The target was a bacterial glutamate racemase, the enzyme that supplies D-glutamate for the cell wall. Its binding site combined loops near both ends of the chain with neighbouring stretches of strand and helix.

Target sequence: MENKPFHTLKVGVFDSGLGGLTVLSELTKVSSGVKFFYLGDTARVPYGIRSDETIIKYSLECTRFLLKFEIDILVIACNTASAKATEVLKKEFPFLKIFEVITPAVEVVSSVAKRSVGIIGTPATVKSNIYLTRLKALNPSLEVFQKPTPLLVPLVEEGITDGKVAFEVLKYYLWEWKEKIDTLLLGCTHYPLLENSIKKLFPHWGIVNSAKPLAQKLKPLLNFGGKNEIRLYFTDKTAFLEDMVKRVSLKGEVKGVEIGNLL

The starting binder was a nanobody of 116 residues: EVQLVESGGGLVQAGGSLRLSCAASGSISSDDDVGWYRQAPGKQRVVVASILSGGSTNYSNSVKGRFTISRDNAKNTVYLQMNSLKPEDTAVYYCWLFRGNPRFYWGQGTQVTVSS

Predicted complex (target, then binder):
């Protein structure tokens, strides 16, 4: 007897660019039998230097694109969009289940940090104080440092995640914190790809990235058994797109990659 | 805090039907996600069916066409209608609830045993 198709859970993921593939990777690793639709807005990256109004506008457009696939869940992978657009998206799409990367990461830092945490991210994310405010609310005694680290995004996109250049840029940003923090929060979707290099330079730090905490929190909702299906969408072809897709490990069958003027 | 109590499990022959019920101690709102897991001996717990707050219903491929999830808001109850049961459906079945300040709740489970 042939089984007829029924509803398979559909998860839409958007990011400002290529870095959100790290979030998609962690989601696929904890999932089974789920359809993923990933949108990277590579034509308009970086979001982290844009006005709040522009970030919100772009996030609405990315969400509307993903809604064409009748997604059940939206994941805002972009830390900047998570900080600036989440509440507007929830108000605009009250029927849509929306998750963002900031809240789960804050919960993990709150549980693992001993005395002090450093937060790195885009200028917009740091200026928002979203991580600082939430961490202090959960643990007022926690000493929190934060720093915008904009050079790390192009570094990762060029594939420079290990070796002399990567180490010098990481030291440029992080060396002053060597004896000041016990935990580093990676507040950008690109930064998990630098995690191994950071561990080499600062082996005593705990590291919390934005991808894994969210995936672990959603894991109970995502395990249906069977294979995942993955479709990737990018609004522009960039020089590093194929390399970036290869660097992340996606668990499931990639059914297609579409690149173009999709918005 | 929400307590969930499952009922309706038992022994049934292959091809038979069971209806599981899950009573919540407090109100289940339309904003809650609800569903059912199952766990067979020595196996990982897997989602069988869910209703998300937006109204979508989702099923694992192994139960599509045979199981139907529903909810009755007036009774704060979630149901799983299981038809055409197979020995492979033998497991402990857990009702679960996922709430917006994200907390995940599940009950103690109810045993379903399907004999061949």
């Amino acid at each position: 007897m042939e089984n007829k198709p029924f509803h398979t859970l559909k998860v839409g993921v958007f990011d400002s660019g290529l870095g959100g593939l790290t979030v998609l990777s962690e989601l696929t690793k904890v999932s089974s039998g789920v359809k993923f639709f990933y949108l990277g807005d590579t034509a308009r990256v970086p979001y982290g230097i844009r006005s709040d109004e522009t970030i919100i506008k772009y996030s609405l457009e990315c969400t509307r694109f993903l809604l064409k696939f009748e997604i059940d869940i939206l994941v805002i992978a972009c830390n900047t969009a998570s900080a600036k657009a989440t509440e507007v998206l929830k108000k605009e799409f009250p029927f849509l289940k929306i998750f963002e990367v900031i809240t789960p990461a804050v919960e993990v830092v709150s549980s693992v940090a001993k005395r002090s945490v450093g937060i790195i991210g885009t200028p917009a994310t740091v200026k928002s104080n979203i991580y600082l405010t939430r961490l202090k609310a959960l643990n007022p005694s926690l000493e929190v440092f934060q720093k915008p680290t904009p050079l790390l995004v192009p570094l990762v996109e060029e594939g420079i995640t290990d070796g002399k250049v990567a180490f010098e840029v990481l030291k440029y940003y992080l060396w002053e914190w060597k004896e000041k923090i016990d935990t580093l929060l990676l507040g950008c979707t690109h930064y998990p790809l630098l995690e191994n290099s950071i561990k080499k330079l600062f082996p005593h730090w705990g590291i919390v990235n934005s991808a894994k905490p969210l995936a672990q929190k959603l894991k109970p909702l995502l395990n249906f058994g069977g294979k995942n299906e993955i479709r990737l969408y990018f609004t522009d072809k960039t020089a590093f797109l194929e390399d970036m897709v290869k660097r992340v490990s996606l668990k499931g069958e990639v059914k297609g990659v579409e690149i173009g003027n999709l918005l | 805090e929400v307590q969930l109590v499952e009922s309706g499990g038992g022994l049934v022959q292959a091809g038979g039907s069971l209806r599981l019920s899950c009573a919540a101690s407090g109100s289940i709102s339309s904003d809650d996600d609800v569903g059912w897991y199952r766990q067979a001996p020595g196996k990982q717990r897997v989602v069988v069916a869910s209703i998300l707050s937006g109204g979508s219903t989702n099923y694992s491929n192994s139960v599509k066409g045979r199981f139907t999830i529903s909810r009755d808001n007036a009774k704060n109850t979630v149901y799983l209608q299981m038809n055409s049961l197979k020995p492979e459906d033998t497991a402990v079945y857990y009702c679960w609830l996922f709430r917006g300040n994200p907390r995940f709740y599940w009950g103690q489970g109810t045993q379903v045993t399907v004999s061949s």

Residues are numbered sequentially along each chain, without an antibody numbering scheme. All structures and effects on binding were computed by a model, and none was measured. Each mutant was built on, and compared with, the best design so far, called the template.

The first mutant was N101L, at a CDR3 asparagine with no steady target contact. With this substitution, the complex was predicted to be much weaker. The model could not place the mutant reliably, and with no contact to lose, the reason was unclear.

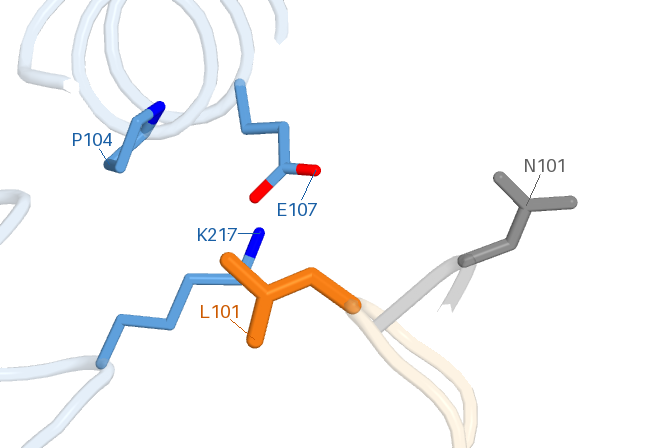
N101L laid onto the earlier pose near target P104, E107 and K217, with the old side chain gray, the new one orange and target residues blue. Dashes in these pictures mark polar contacts in a single prediction; some don't hold up in repeat predictions, and the text doesn't count them.

F98W enlarged a CDR3 ring that rested against target F99 and L221. The predicted outcome was a loss of affinity. No dependable pose emerged, perhaps because the indole was too bulky for that space.

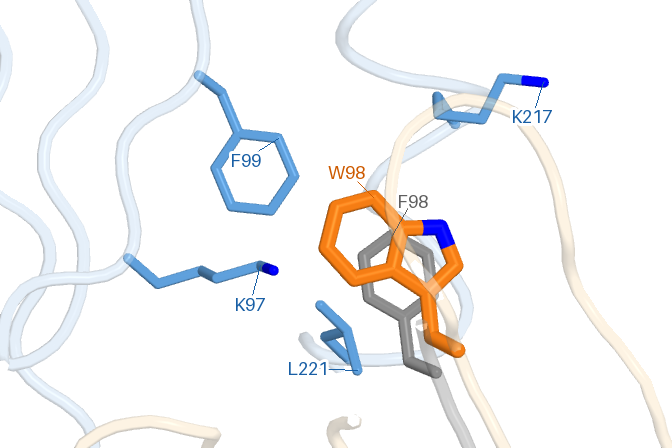
F98W with target K97, F99, K217 and L221.

S53V replaced a CDR2 serine that only grazed target K97. Calculations indicated that it strongly disfavored complex formation. The binding mode became uncertain; a branched, nonpolar group may have been a poor replacement for a small hydroxyl beside a lysine.

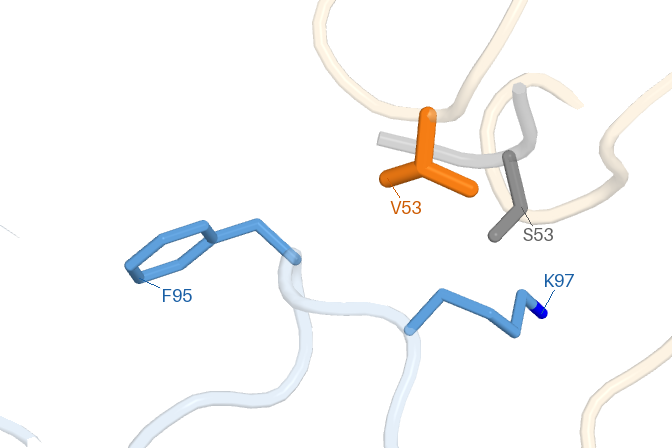
S53V with target F95 and K97.

F98L/F104Q exchanged two CDR3 phenylalanines, the first lying against target F99 and L221, the second against target P220. The mutant's affinity was estimated to be much higher than the template's, and it became the new template. L98 kept the contact with L221 alone, and Q104 still met P220. Binder D33 also reached target L221, binder L52 reached target K97, and a hydrogen bond to target T8 passed from binder K64 to N61. Slimmer side chains may have let the nanobody settle more closely, though neither substitution could be credited on its own.

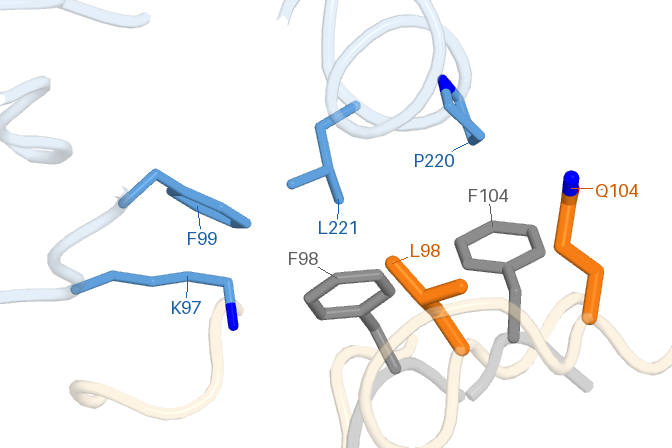
F98L/F104Q with target K97, F99, P220 and L221.

N101F removed an asparagine that, in this template, hydrogen-bonded to target E107 and K217 and leaned on the latter. In the model it looked like a worse binder. The ring lay against target F99, K217 and L218, which apparently did not repay the lost polar bonds.

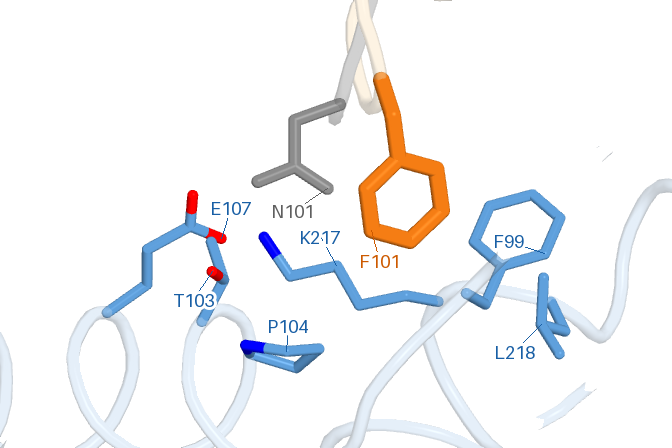
N101F with target F99, E107, K217 and L218.

G54T/N101L changed the same asparagine along with a CDR2 glycine that brushed target F95. The resulting binder was expected to grip about as firmly as the template, which was kept. T54 nestled against target F95, L96 and K97, and L101 against target F99, P104 and K217. The hydrogen bonds from position 101 disappeared, as did one between binder N58 and target H7, so gains and losses may have cancelled.

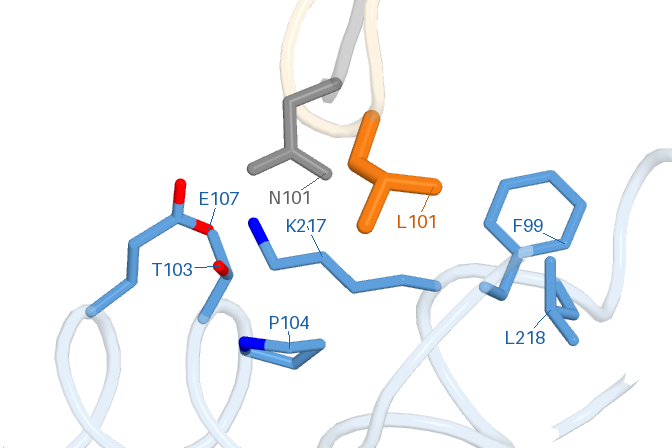
The N101L substitution of this mutant with target F99, P104, E107 and K217.

T57G stripped the side chain from a CDR2 threonine in only glancing contact with target N3, K4 and H7. The modelled complex was much weaker, with no trustworthy pose. Such light contacts hardly explained the drop, but threonine favors an extended backbone, and glycine may have loosened this stretch.

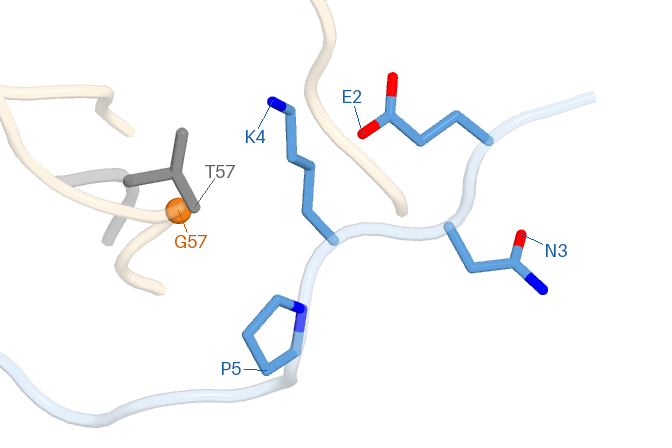
T57G with target E2, N3, K4 and P5.

Y59D altered a CDR2 tyrosine whose contact was a main-chain hydrogen bond with target H7. A gain of affinity was predicted, and the substitution was carried forward. D59 kept that bond and lay against target F6. Binder T57 now also met F6, and both T57 and binder N58 bonded to the H7 backbone. The shorter side chain probably let CDR2 line up more closely with the target's N-terminal loop.

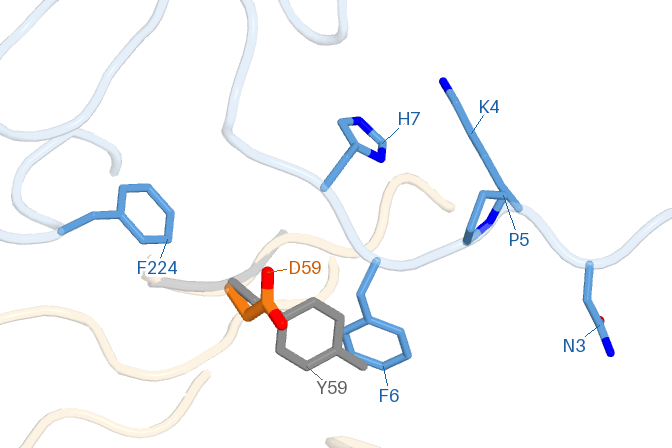
Y59D with target F6, H7 and F224.

N101L was then tried in this template, where the asparagine simply rested on target K217. By calculation it was roughly neutral toward complex formation, and it was not kept. Leucine touched both target F99 and K217 to no clear benefit. The contrast with the first mutant suggested that this position's tolerance depended on the rest of the binder.

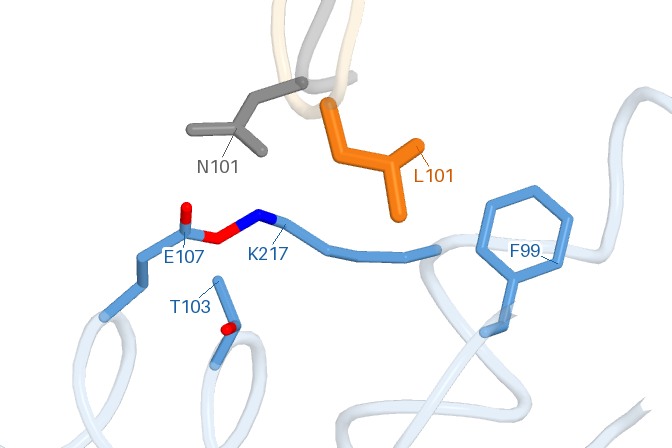
N101L with target F99, T103, E107 and K217.

D33F replaced a CDR1 aspartate that formed a salt bridge with target K97 and touched target L221. Estimated affinity fell far below the template's. The nanobody shifted, leaving the ring against target D72 and K97, and the hydrogen bonds from binder S53 to K97 and binder S56 to D72 were lost. Removing the lysine's charge partner likely unsettled the surrounding polar network.

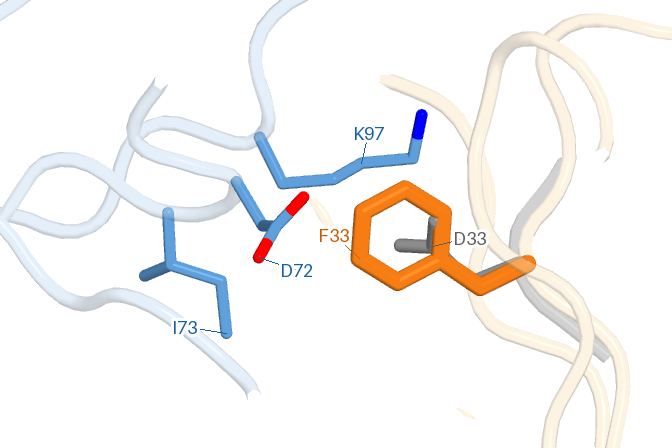
D33F, with the old binder laid onto the new pose, near target D72, I73 and K97.

P102R changed a CDR3 proline that had no stable contact in the template. This mutant looked like a better binder in the model and became the template. The arginine made no lasting contact either, but its neighbour N101 gained a hydrogen bond to target K97 and packing against target F99. Releasing the proline's backbone constraint may have let the loop adjust, and a positive charge may have suited nearby target E107.

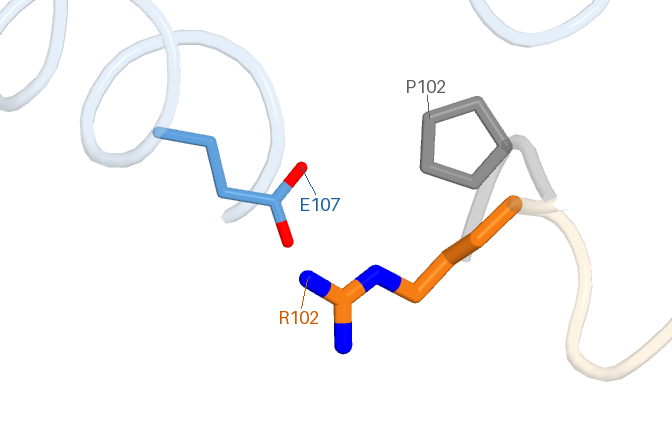
P102R with target E107.

S53K lengthened a serine that by now hydrogen-bonded to target K97. The binder was predicted to grip less firmly. The new lysine merely skimmed target P94 and F95, and binder D33 lost touch with target L221. A hydrogen-bond partner for K97 had been exchanged for a like charge, which plausibly explained the decline.

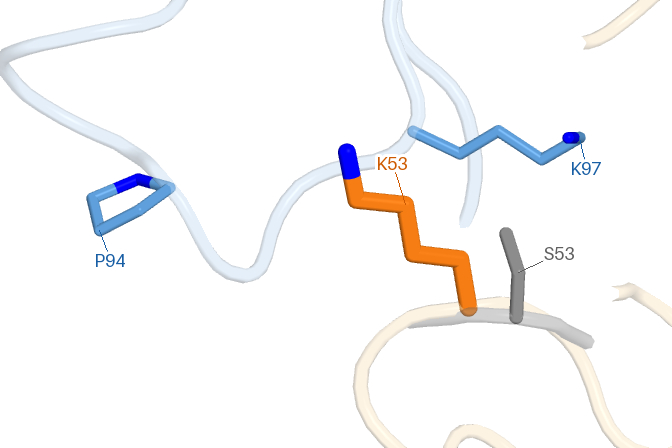
S53K with target P94 and K97.

D33T/N101Y replaced two binder partners of target K97: the salt-bridging aspartate, which also touched target L221, and the hydrogen-bonding asparagine, which also touched target F99. The computed complex was much weaker and had no well-defined pose. Losing both polar links to the lysine was a likely cause, although their shares could not be separated.

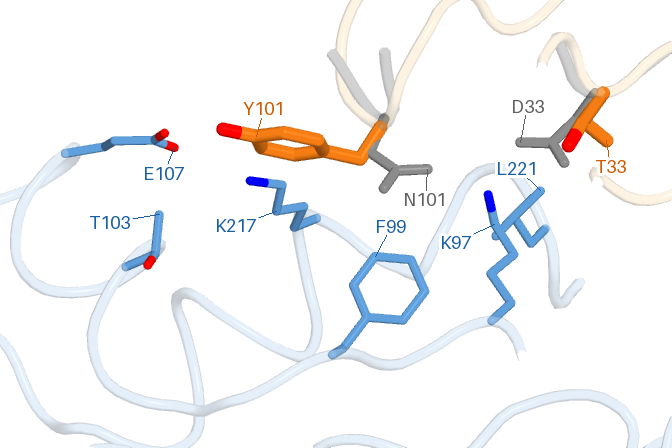
D33T/N101Y laid onto the earlier pose near target K97, F99, E107 and L221.

D33W alone put an indole in place of the aspartate paired with target K97 and touching target L221. The prediction was a large loss of affinity. The model found no convincing placement, consistent with this position needing a compact negative charge.

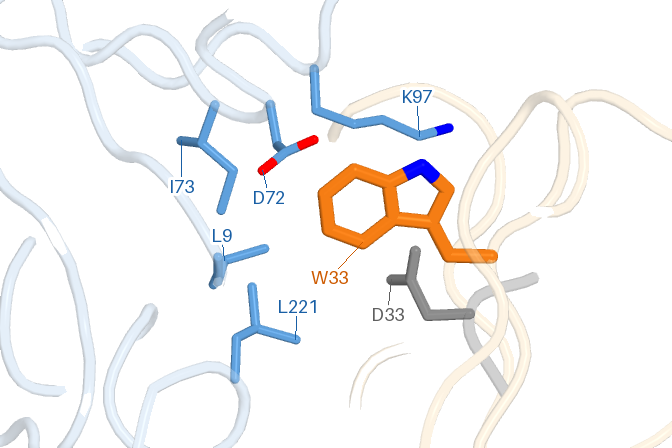
D33W with target D72, I73, K97 and L221.

G54T was next introduced by itself, at the glycine that lightly touched target F95. Calculations indicated that it favored complex formation, and it joined the template. Threonine packed against target F95, L96 and K97 with no other contacts changing, so it seemed to fill spare room without disturbing its neighbours.

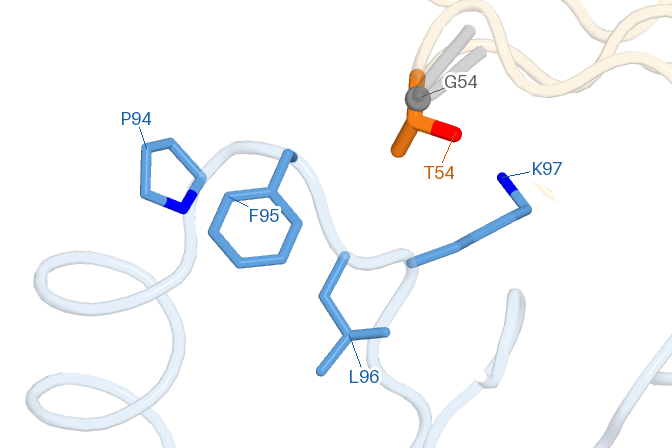
G54T with target P94, F95, L96 and K97.

N58H/N101G changed two asparagines. Binder N58 hydrogen-bonded to target H7 and lay against H7, L9 and F224, while binder N101 bonded to target K97 and touched F99. Affinity was estimated to be lower than the template's. H58 made similar contacts and added target D72, but G101 scarcely reached target F99 and K217. The binder's S56 bond to D72, D59 main-chain bond to H7 and L52 contact with K97 all disappeared. Crowding by histidine, loss of the side chain at 101, or both could have been responsible.

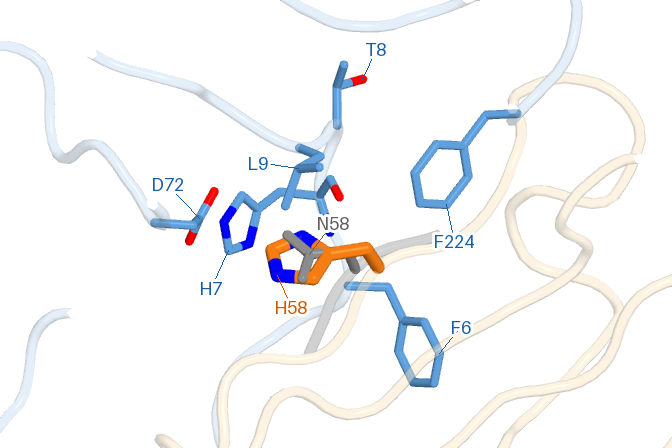
The N58H substitution of this mutant with target H7, L9, D72 and F224.

L52F enlarged a CDR2 leucine seated on target I73 and K97. The model made it look like a much worse binder. The ring kept those contacts and added target L9 and L221, but binder D33 lost L221, binder S53 lost its bond to K97, and binder W96 lost target P220. The extra bulk probably displaced its neighbours.

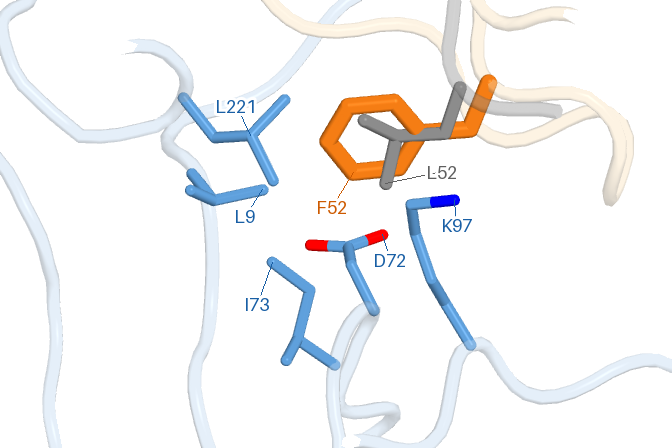
L52F with target L9, I73, K97 and L221.

The best design overall thus carried G54T/Y59D/F98L/P102R/F104Q and was predicted to bind far better than the starting nanobody. In its confidently modelled interface, binder R102 formed a salt bridge with target E107.

Final sequence: EVQLVESGGGLVQAGGSLRLSCAASGSISSDDDVGWYRQAPGKQRVVVASILSTGSTNDSNSVKGRFTISRDNAKNTVYLQMNSLKPEDTAVYYCWLLRGNRRQYWGQGTQVTVSS

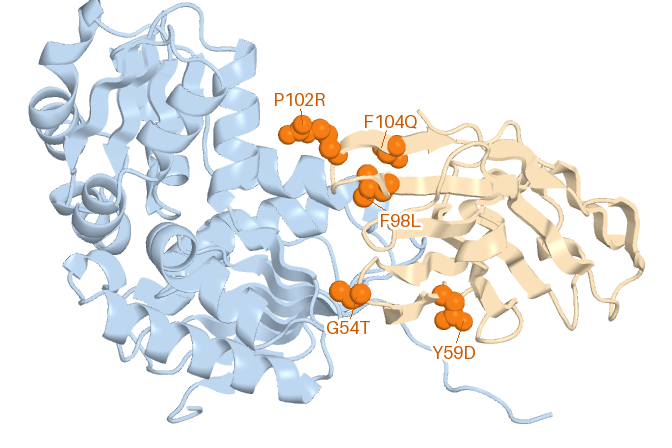
The final complex, with the target pale blue, the binder pale orange and the side chains that differ from the start as orange spheres.

The predictions favored a binder that surrounded target K97 with compact partners: aspartate at 33 for the salt bridge, serine at 53 and asparagine at 101 for hydrogen bonds, and leucine at 52 and threonine at 54 for packing. Along the target's N-terminal loop, they favored threonine at 57 and the short polar N58 and D59, the latter two bonding to target H7. In CDR3, they preferred the L98/Q104 pair to two phenylalanines against target L221 and P220, and arginine to proline at 102, near target E107. Binder Y37, V47, S60 and W96 held the target's P220 to F224 stretch, and binder S56 bonded to target D72, though none of these was varied.

The changes to avoid, by these predictions, were removing the charge at 33, placing valine or lysine at 53 or glycine at 57, and putting larger aromatic rings at 33, 52, 98 or 101. Touching more of the target was not enough to improve predicted binding when it came at the expense of the polar contacts already in place.